A nanobody against a peptidyl-prolyl cis-trans isomerase

The target was a eukaryotic peptidyl-prolyl cis-trans isomerase, an enzyme that speeds rotation about the peptide bond preceding proline.

Target sequence: MSVTLHTTRGDIKLEIFCESVPKTAENFLALCASDYYNGSPFHRMIPGFMVQTGSPASDPKSKTSASIYDTPNQLFEDEIRPALRHNARGIVSMANKGAHSNGSQFFITFAPAPHLDGKNTVFGKVLEGTEVLDELEKLEVDKKSRPKERVEIKDVTMHANPLAE

Starting nanobody: QVQLQESGGGLVQAGGSLRLSCAVSGSVFGINSADWYRQAPGKQRELVASLYSDGRTDYADSVKGRFTITRDNAKNTVYLQMNSLKPEDTAVYYCHAYVSGLDRPDEDLEYWGQGTQVTVSS

The two are predicted to dock like this:
């Protein structure tokens, strides 16, 4: 399964690892299908590390991270797979608030981040749009790594085949 | 659980050099920014140098051209290279950073080290 994030800086196409991490993939794809990510900003960016997004546009402070699941605080368990690691640029992984606190927020790596292996659920990778990652990595940020210029996911296209356009 | 530990302070002759280190330890998700402050006896703590995650730096006018802040991301360590030291640079130097911990990666918490003494003799 693949999706395309149509951002204000261009398109990023992601492969979603539905078989390896089925609960995480179900949550992410359902949020895409419900337009939850439309208008979601890239609200934390650290060059050489990662860029984070996935808080809903209705929260201007970018603090909301909630899943589709009917659980306390709408958070769900980690799906750690030894074969899925933060070992490259373009790894897609769940942001959290500690163990077993996945909601809607996720990040894309700019470089290997092995200190996150076993901590954050890897659920996808970038297939296309590495030039958009380069643009995101150039953003000026404040001392808390908040981009000074708003860049957001405009909408999401879902594909049944990773090679589909 | 995130901790900042300074090292590299000491006694040095005027005109000399020191390199301060600030090791960020514990369960670190990411370092958002880092700063060096200093405080001389009886004076207010003052900002000396800042390093943003995007690589930008700022310096106090009194140290521009003499001090350089850098970091080594692989070691989670921030450095202050201090050249052409003057007696007026004598102070306790404090590392300060906004850090996200692995157990609270959505929070950008403020951390301080305990300080390291720099003494510049004439």
């Amino acid at each position: 399964m693949s999706v395309t994030l149509h951002t204000t800086r261009g398109d990023i196409k992601l492969e979603i690892f539905c078989e390896s991490v089925p609960k995480t993939a179900e949550n992410f794809l359902a949020l895409c299908a419900s337009d939850y990510y439309n208008g979601s900003p890239f609200h934390r960016m650290i060059p050489g590390f990662m860029v984070q997004t996935g808080s809903p546009a209705s929260d201007p402070k970018s603090k909301t991270s909630a899943s589709i699941y009917d659980t306390p605080n709408q958070l769900f368990e980690d799906e750690i797979r030894p074969a899925l690691r933060h070992n490259a640029r373009g790894i897609v992984s769940m942001a959290n608030k500690g163990a077993h606190s996945n909601g809607s927020q996720f990040f894309i790596t700019f470089a290997p981040a092995p200190h996150l292996d076993g901590k954050n659920t890897v659920f996808g990778k970038v297939l296309e749009g590495t030039e958009v990652l380069d643009e995101l990595e150039k953003l000026e940020v404040d001392k808390k790594s908040r981009p000074k210029e708003r860049v957001e996911i405009k909408d999401v296209t879902m594909h049944a085949n990773p090679l589909a356009e | 659980q995130v901790q900042l530990q300074e090292s590299g302070g000491g006694l040095v002759q005027a005109g000399g050099s020191l390199r301060l280190s600030c090791a960020v330890s514990g369960s670190v998700f990411g370092i958002n920014s880092a700063d060096w402050y200093r405080q001389a006896p009886g004076k207010q703590r003052e900002l000396v140098a800042s390093l943003y995650s995007d690589g930008r730096t700022d310096y106090a006018d009194s140290v521009k051209g003499r001090f350089t802040i850098t970091r080594d991301n692989a070691k989670n360590t921030v450095y202050l290279q201090m050249n052409s030291l003057k007696p007026e640079d004598t102070a306790v130097y404090y590392c300060h950073a906004y850090v996200s911990g692995l157990d609270r990666p959505d929070e950008d918490l403020e951390y301080w080290g305990q300080g390291t003494q720099v003494t510049v003799s004439s």

The target's site included Arg44, Phe49 and Phe107 on strands, His115 and Leu116 in a helix, and a highly charged loop from Leu139 to Lys148. Both chains are numbered sequentially, without an antibody scheme. All structures and changes in binding were computed from a model, not measured. Each mutant was built on the best design so far, called the reference, and compared with it.

The first mutant changed the binder's asparagine 32 to aspartate in CDR1 and aspartate 106 to methionine in CDR3. Asn32 had touched target Lys144 and hydrogen-bonded to Ser145, while Asp106 had rested on target Lys97. The mutant was predicted to associate more readily and became the reference. Asp32 formed a salt bridge with target Arg44 and touched Ile46, Met106 lay against target Met50, Gln52, Ala95 and Phe107, and binder Leu102 reached target His115 and Lys119. Either the charge pairing or the covering of a largely nonpolar patch could have contributed.

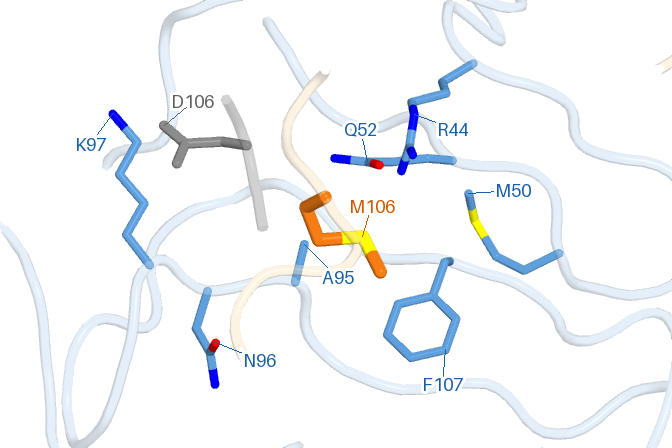
Aspartate 106 to methionine near target Met50, Gln52, Ala95, Lys97 and Phe107, with the old side chain gray, the new one orange and target residues blue. Dashes in these pictures mark polar contacts in a single prediction; a bond that most other predictions lack is treated as absent in the text.

Phenylalanine 29 to leucine was then paired with alanine 34 to phenylalanine in CDR1. Phe29 had lain against target Phe49 and His115, and Ala34 had lacked a steady contact. Carrying these edits, the binder was severely impaired in predicted binding. It could not be placed reliably, so lost aromatic packing and crowding within the nanobody remained conjectures.

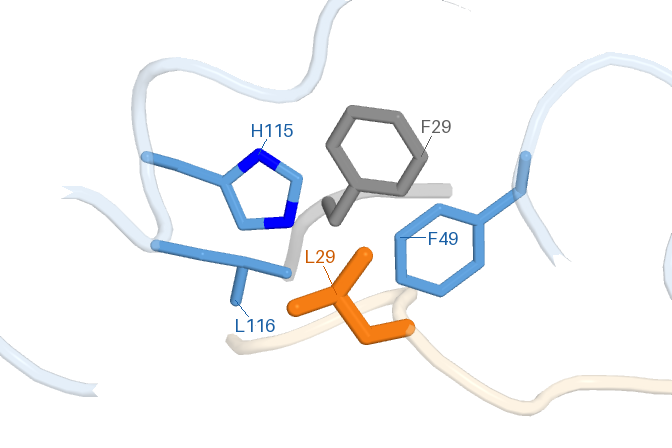
Phenylalanine 29 to leucine, overlaid on the reference pose, near target Phe49, His115 and Leu116.

Serine 33 to histidine in CDR1 came with serine 50 to valine in CDR2. Both serines had hydrogen-bonded to target Lys143, Ser33 to its backbone. The prediction was, in short, far worse. No dependable pose emerged, though small hydroxyl groups may have suited the space around that lysine better.

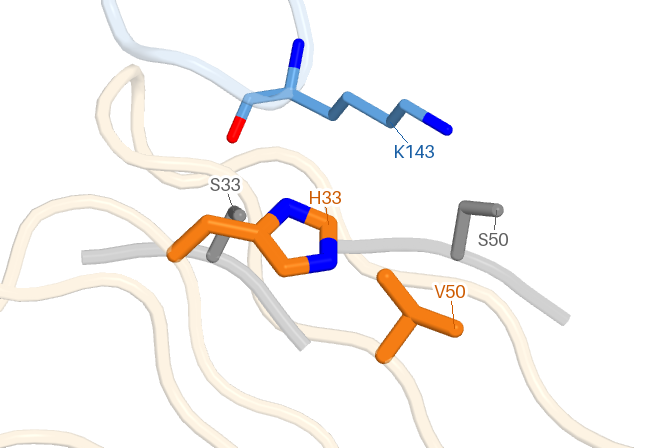
Serine 33 to histidine and serine 50 to valine beside target Lys143.

The next edits were serine 53 to tyrosine in CDR2 and serine 100 to glycine in CDR3. These serines had hydrogen-bonded to target Ser145 and Arg44, respectively. The mutant was expected to associate much less readily than the reference. Its placement was uncertain, but the ring may have been too large, and glycine offered no hydroxyl to the arginine.

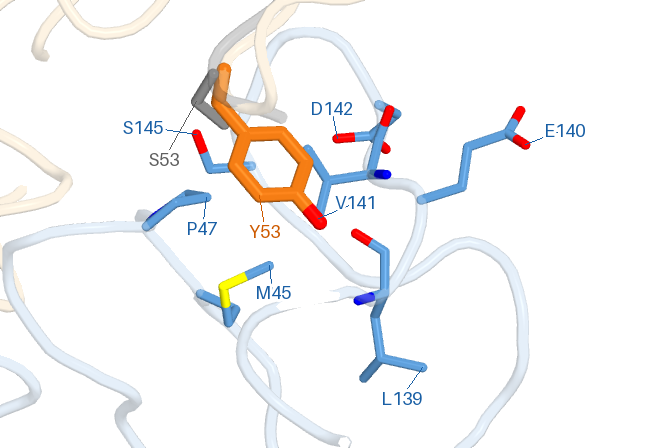
Serine 53 to tyrosine, overlaid on the reference pose, near target Met45, Pro47, Val141 and Ser145.

In CDR3, serine 100 to threonine was combined with aspartate 108 to asparagine. Ser100 had hydrogen-bonded to target Arg44, while Asp108 had formed a salt bridge with it and touched target Lys144. With both edits, the binder improved in predicted binding and became the reference. Thr100 kept the hydrogen bond and added packing on target Phe49, plausibly through its extra methyl group. Asn108 hydrogen-bonded to target Arg44 and the Lys144 backbone, which may have offset the lost charge pair.

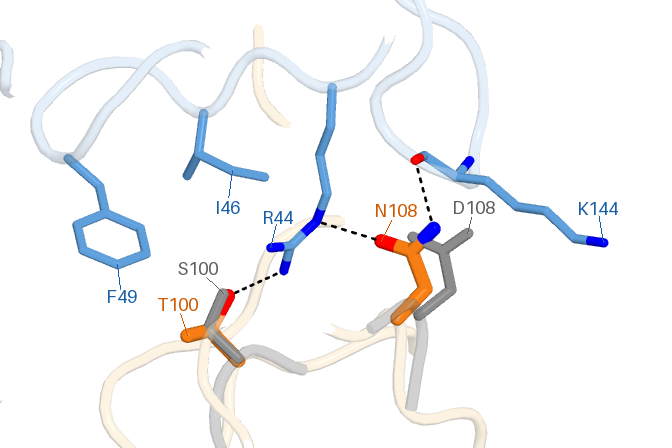
Serine 100 to threonine and aspartate 108 to asparagine near target Arg44, Ile46, Phe49 and Lys144.

Tyrosine 98 to alanine was tried alone. This CDR3 ring had leaned on target Lys143 and Lys144. The computed verdict was far worse. No reliable pose remained, suggesting that the ring's broad contact with the lysines helped seat the binder.

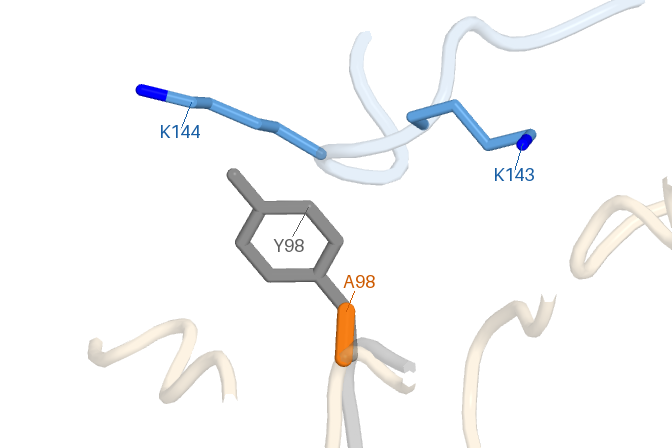
Tyrosine 98 to alanine beside target Lys143 and Lys144.

Serine 50 to leucine altered a CDR2 residue that by then only grazed target Lys143. This mutant was predicted to associate less readily. Leu50 packed against the lysine, but binder Asp35, Asp54 and Asn108 lost their packing on target Lys143, Glu140 and Lys144, respectively. The added bulk probably disturbed the fit along the loop.

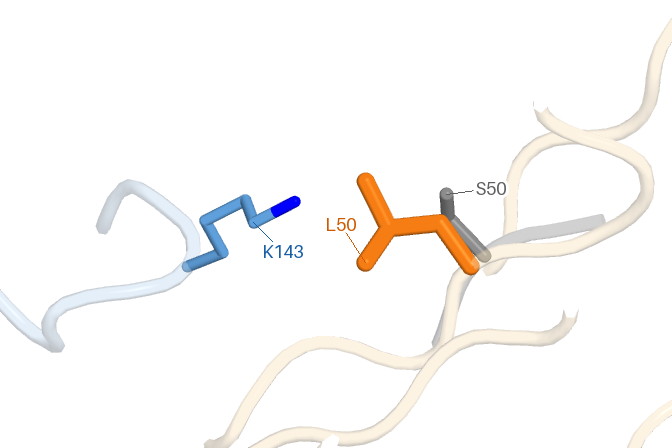
Serine 50 to leucine beside target Lys143.

Serine 53 to alanine in CDR2 accompanied glycine 101 to arginine in CDR3. Ser53 had brushed target Met45, Pro47, Val141 and Ser145, and Gly101 had held no steady contact. Carrying the pair, the binder improved in modelled binding, and both edits were kept. Ala53 made only glancing contacts and Arg101 no lasting ones, so the contacts did not explain the gain.

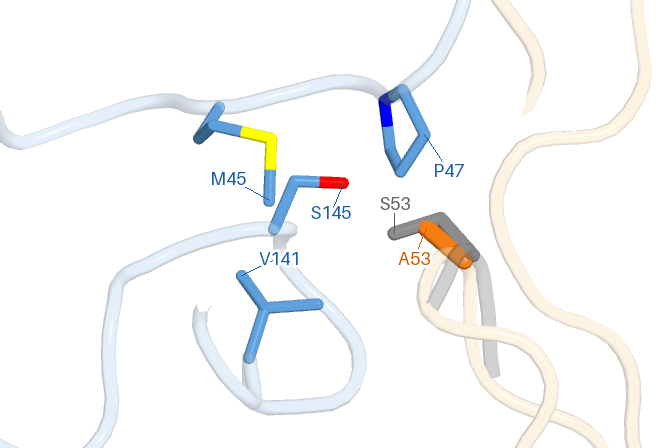
Serine 53 to alanine near target Met45, Pro47, Val141 and Ser145.

Phenylalanine 29 to leucine returned, now with serine 33 to alanine. Phe29 had touched target Phe49 and His115, and Ser33 had hydrogen-bonded to the target's Lys143 backbone. In a word, the prediction was worse. Leu29 kept the same partners, while Ala33 touched the lysine without the hydrogen bond. Binder Asp32 also lost target Arg44 and Ile46, and Tyr98 lost target Lys144, so either edit may have loosened neighbouring contacts.

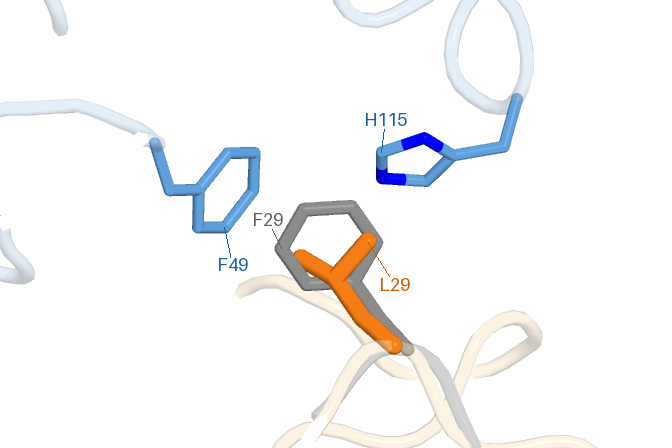
Phenylalanine 29 to leucine beside target Phe49 and His115.

Arginine 56 to glutamate in CDR2 was joined by glutamate 107 to glutamine in CDR3. Arg56 had formed a salt bridge with target Glu140 and a hydrogen bond to the Val141 backbone, though it lay near the target's positive Lys148. Glu107 had bonded through its backbone to target Arg44. The mutant was computed to associate far less readily. Gln107 kept its bond, whereas Glu56 lost both polar links and set a negative charge beside target Glu140, making the charge reversal the likelier cause.

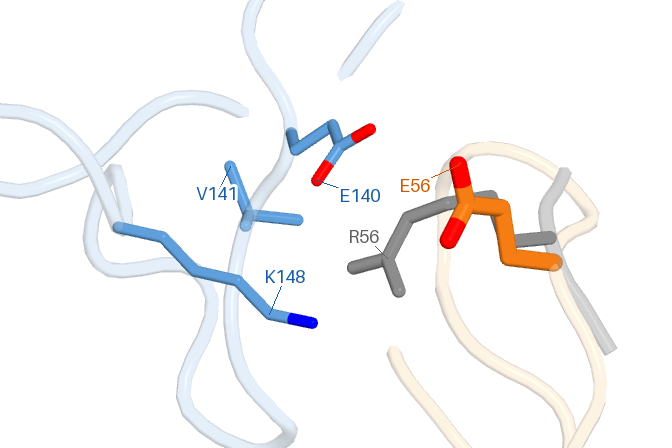
Arginine 56 to glutamate near target Glu140, Val141 and Lys148.

Aspartate 54 to glycine in CDR2 came with proline 105 to tyrosine in CDR3. Asp54 had touched target Glu140 and hydrogen-bonded to the Val141 backbone. Pro105 had rested on target Leu116, its backbone bonded to target Arg44. So edited, the binder was greatly impaired in predicted binding. Tyr105 added contact with target His115, but Gly54 let go of the loop and the pose shifted. Binder Leu102 lost its contacts and Asp32 left target Ile46. A missing anchor, an intruding ring or both could have been responsible.

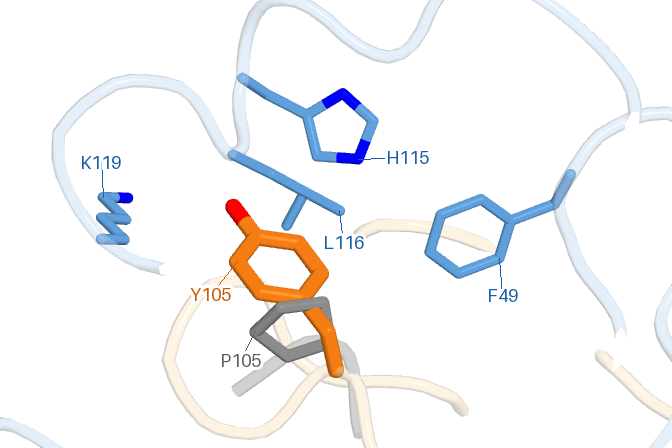
Proline 105 to tyrosine near target Phe49, His115, Leu116 and Lys119.

Aspartate 35 to leucine replaced a CDR1 residue that had packed against target Lys143 and formed a salt bridge with it. The predicted result was better, and this mutant became the reference. Leu35 retained the packing, while binder Glu107 exchanged its backbone bond to target Arg44 for contact with Lys97. Leucine may have suited the lysine's hydrocarbon stem while avoiding the cost of stripping water from a carboxylate.

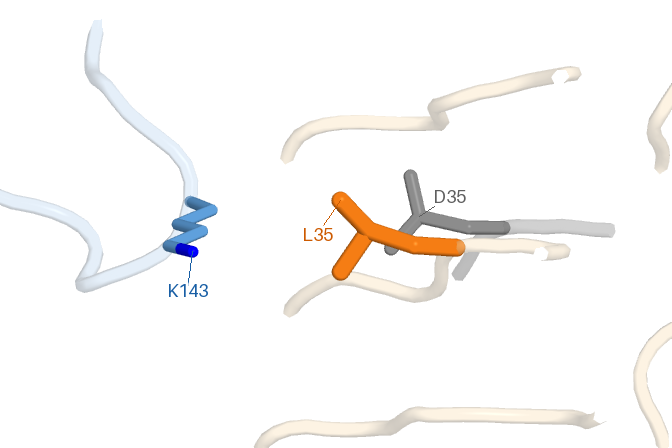
Aspartate 35 to leucine beside target Lys143.

Alanine 53 to phenylalanine was combined with tyrosine 98 to aspartate. Ala53 had skimmed target Met45, Ile46, Pro47, Val141 and Ser145, and Tyr98 had lain on target Lys143 and Lys144. The mutant was predicted to associate much less readily. No trustworthy pose was found, but the result echoed the earlier addition of a ring at binder position 53 and removal of one at 98.

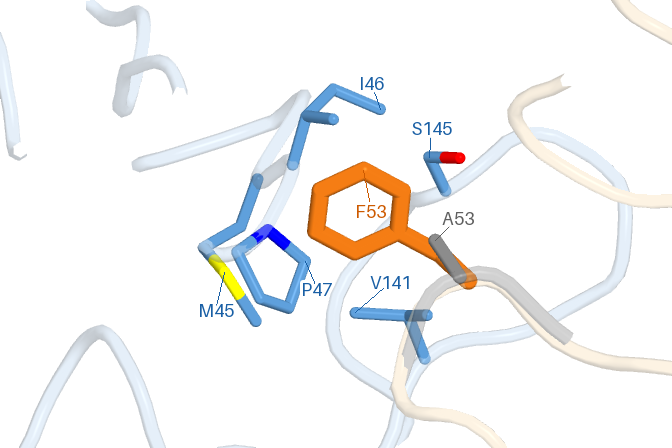
Alanine 53 to phenylalanine, overlaid on the reference pose, near target Met45, Ile46, Pro47, Val141 and Ser145.

Aspartate 103 to asparagine changed a CDR3 residue in faint contact with target Lys119. Carrying this edit, the binder was impaired in modelled binding. Asn103 had no steady partner, and a loose attraction to the lysine may have vanished with the charge.

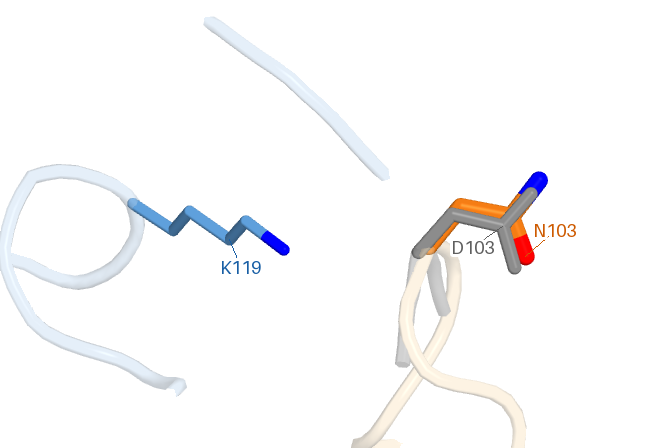
Aspartate 103 to asparagine near target Lys119.

Methionine 106 to proline was paired with asparagine 108 to aspartate in CDR3. Met106 had covered target Phe49, Ala95, Phe107 and Leu116, and Asn108 had hydrogen-bonded to the target's Lys144 backbone. The prediction, in a word, was worse. Pro106 touched target Phe49, Met50 and Phe107 and bonded through its backbone to target Arg44, which binder Pro105 ceased to do. Asp108 regained its salt bridge but left target Lys144. Proline's shorter reach or the lost loop contact may have outweighed the charge pair.

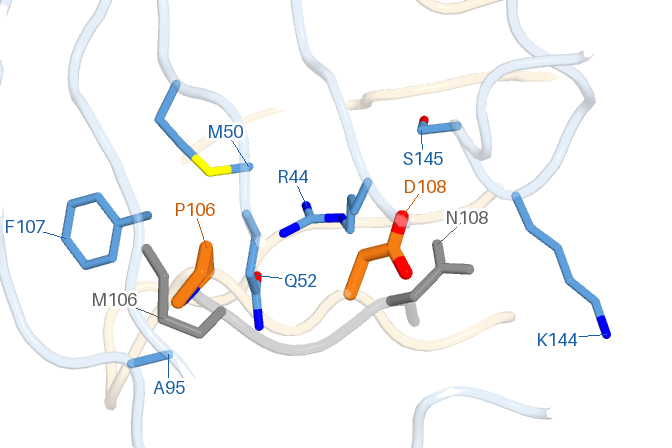
Methionine 106 to proline and asparagine 108 to aspartate near target Arg44, Met50, Ala95, Phe107 and Lys144.

The best design was the mutant that introduced Leu35, which also carried Asp32, Ala53, Thr100, Arg101, Met106 and Asn108. It was predicted to bind far better than the starting nanobody, with a confidently modelled interface.

Final sequence: QVQLQESGGGLVQAGGSLRLSCAVSGSVFGIDSALWYRQAPGKQRELVASLYADGRTDYADSVKGRFTITRDNAKNTVYLQMNSLKPEDTAVYYCHAYVTRLDRPMENLEYWGQGTQVTVSS

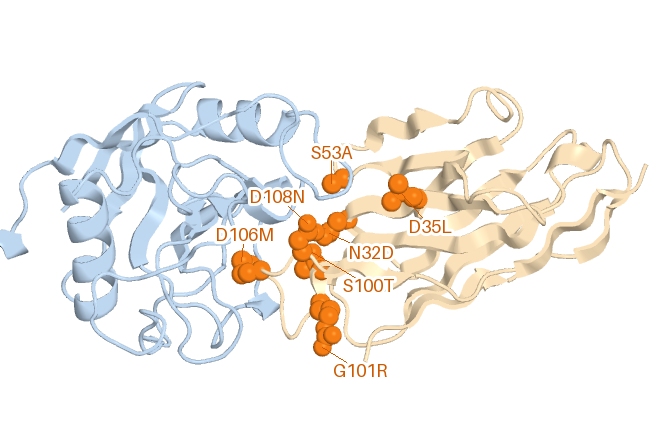
The final complex, with the target pale blue, the binder pale orange and side chains that differ from the start as orange spheres.

Along the target's charged loop, the predictions favored a binder with an aromatic Tyr98 and an aliphatic Leu35 against target Lys143, and a small residue at position 50. Paired edits, less decisively, supported hydrogen-bonding side chains at binder positions 33, 54 and 108, a small one at 53 and a positive one at 56. Around target Arg44 and the nearby nonpolar surface, the favored combination was the binder's acidic Asp32, hydroxyl-bearing Thr100, aromatic Phe29, compact Pro105 and long, flexible Met106. An acid was also preferred at binder position 103, near target Lys119. The predictions argued against rings at 53, removing the ring at 98, an acid at 56 facing target Glu140, and assuming that a salt bridge must outperform a neutral contact.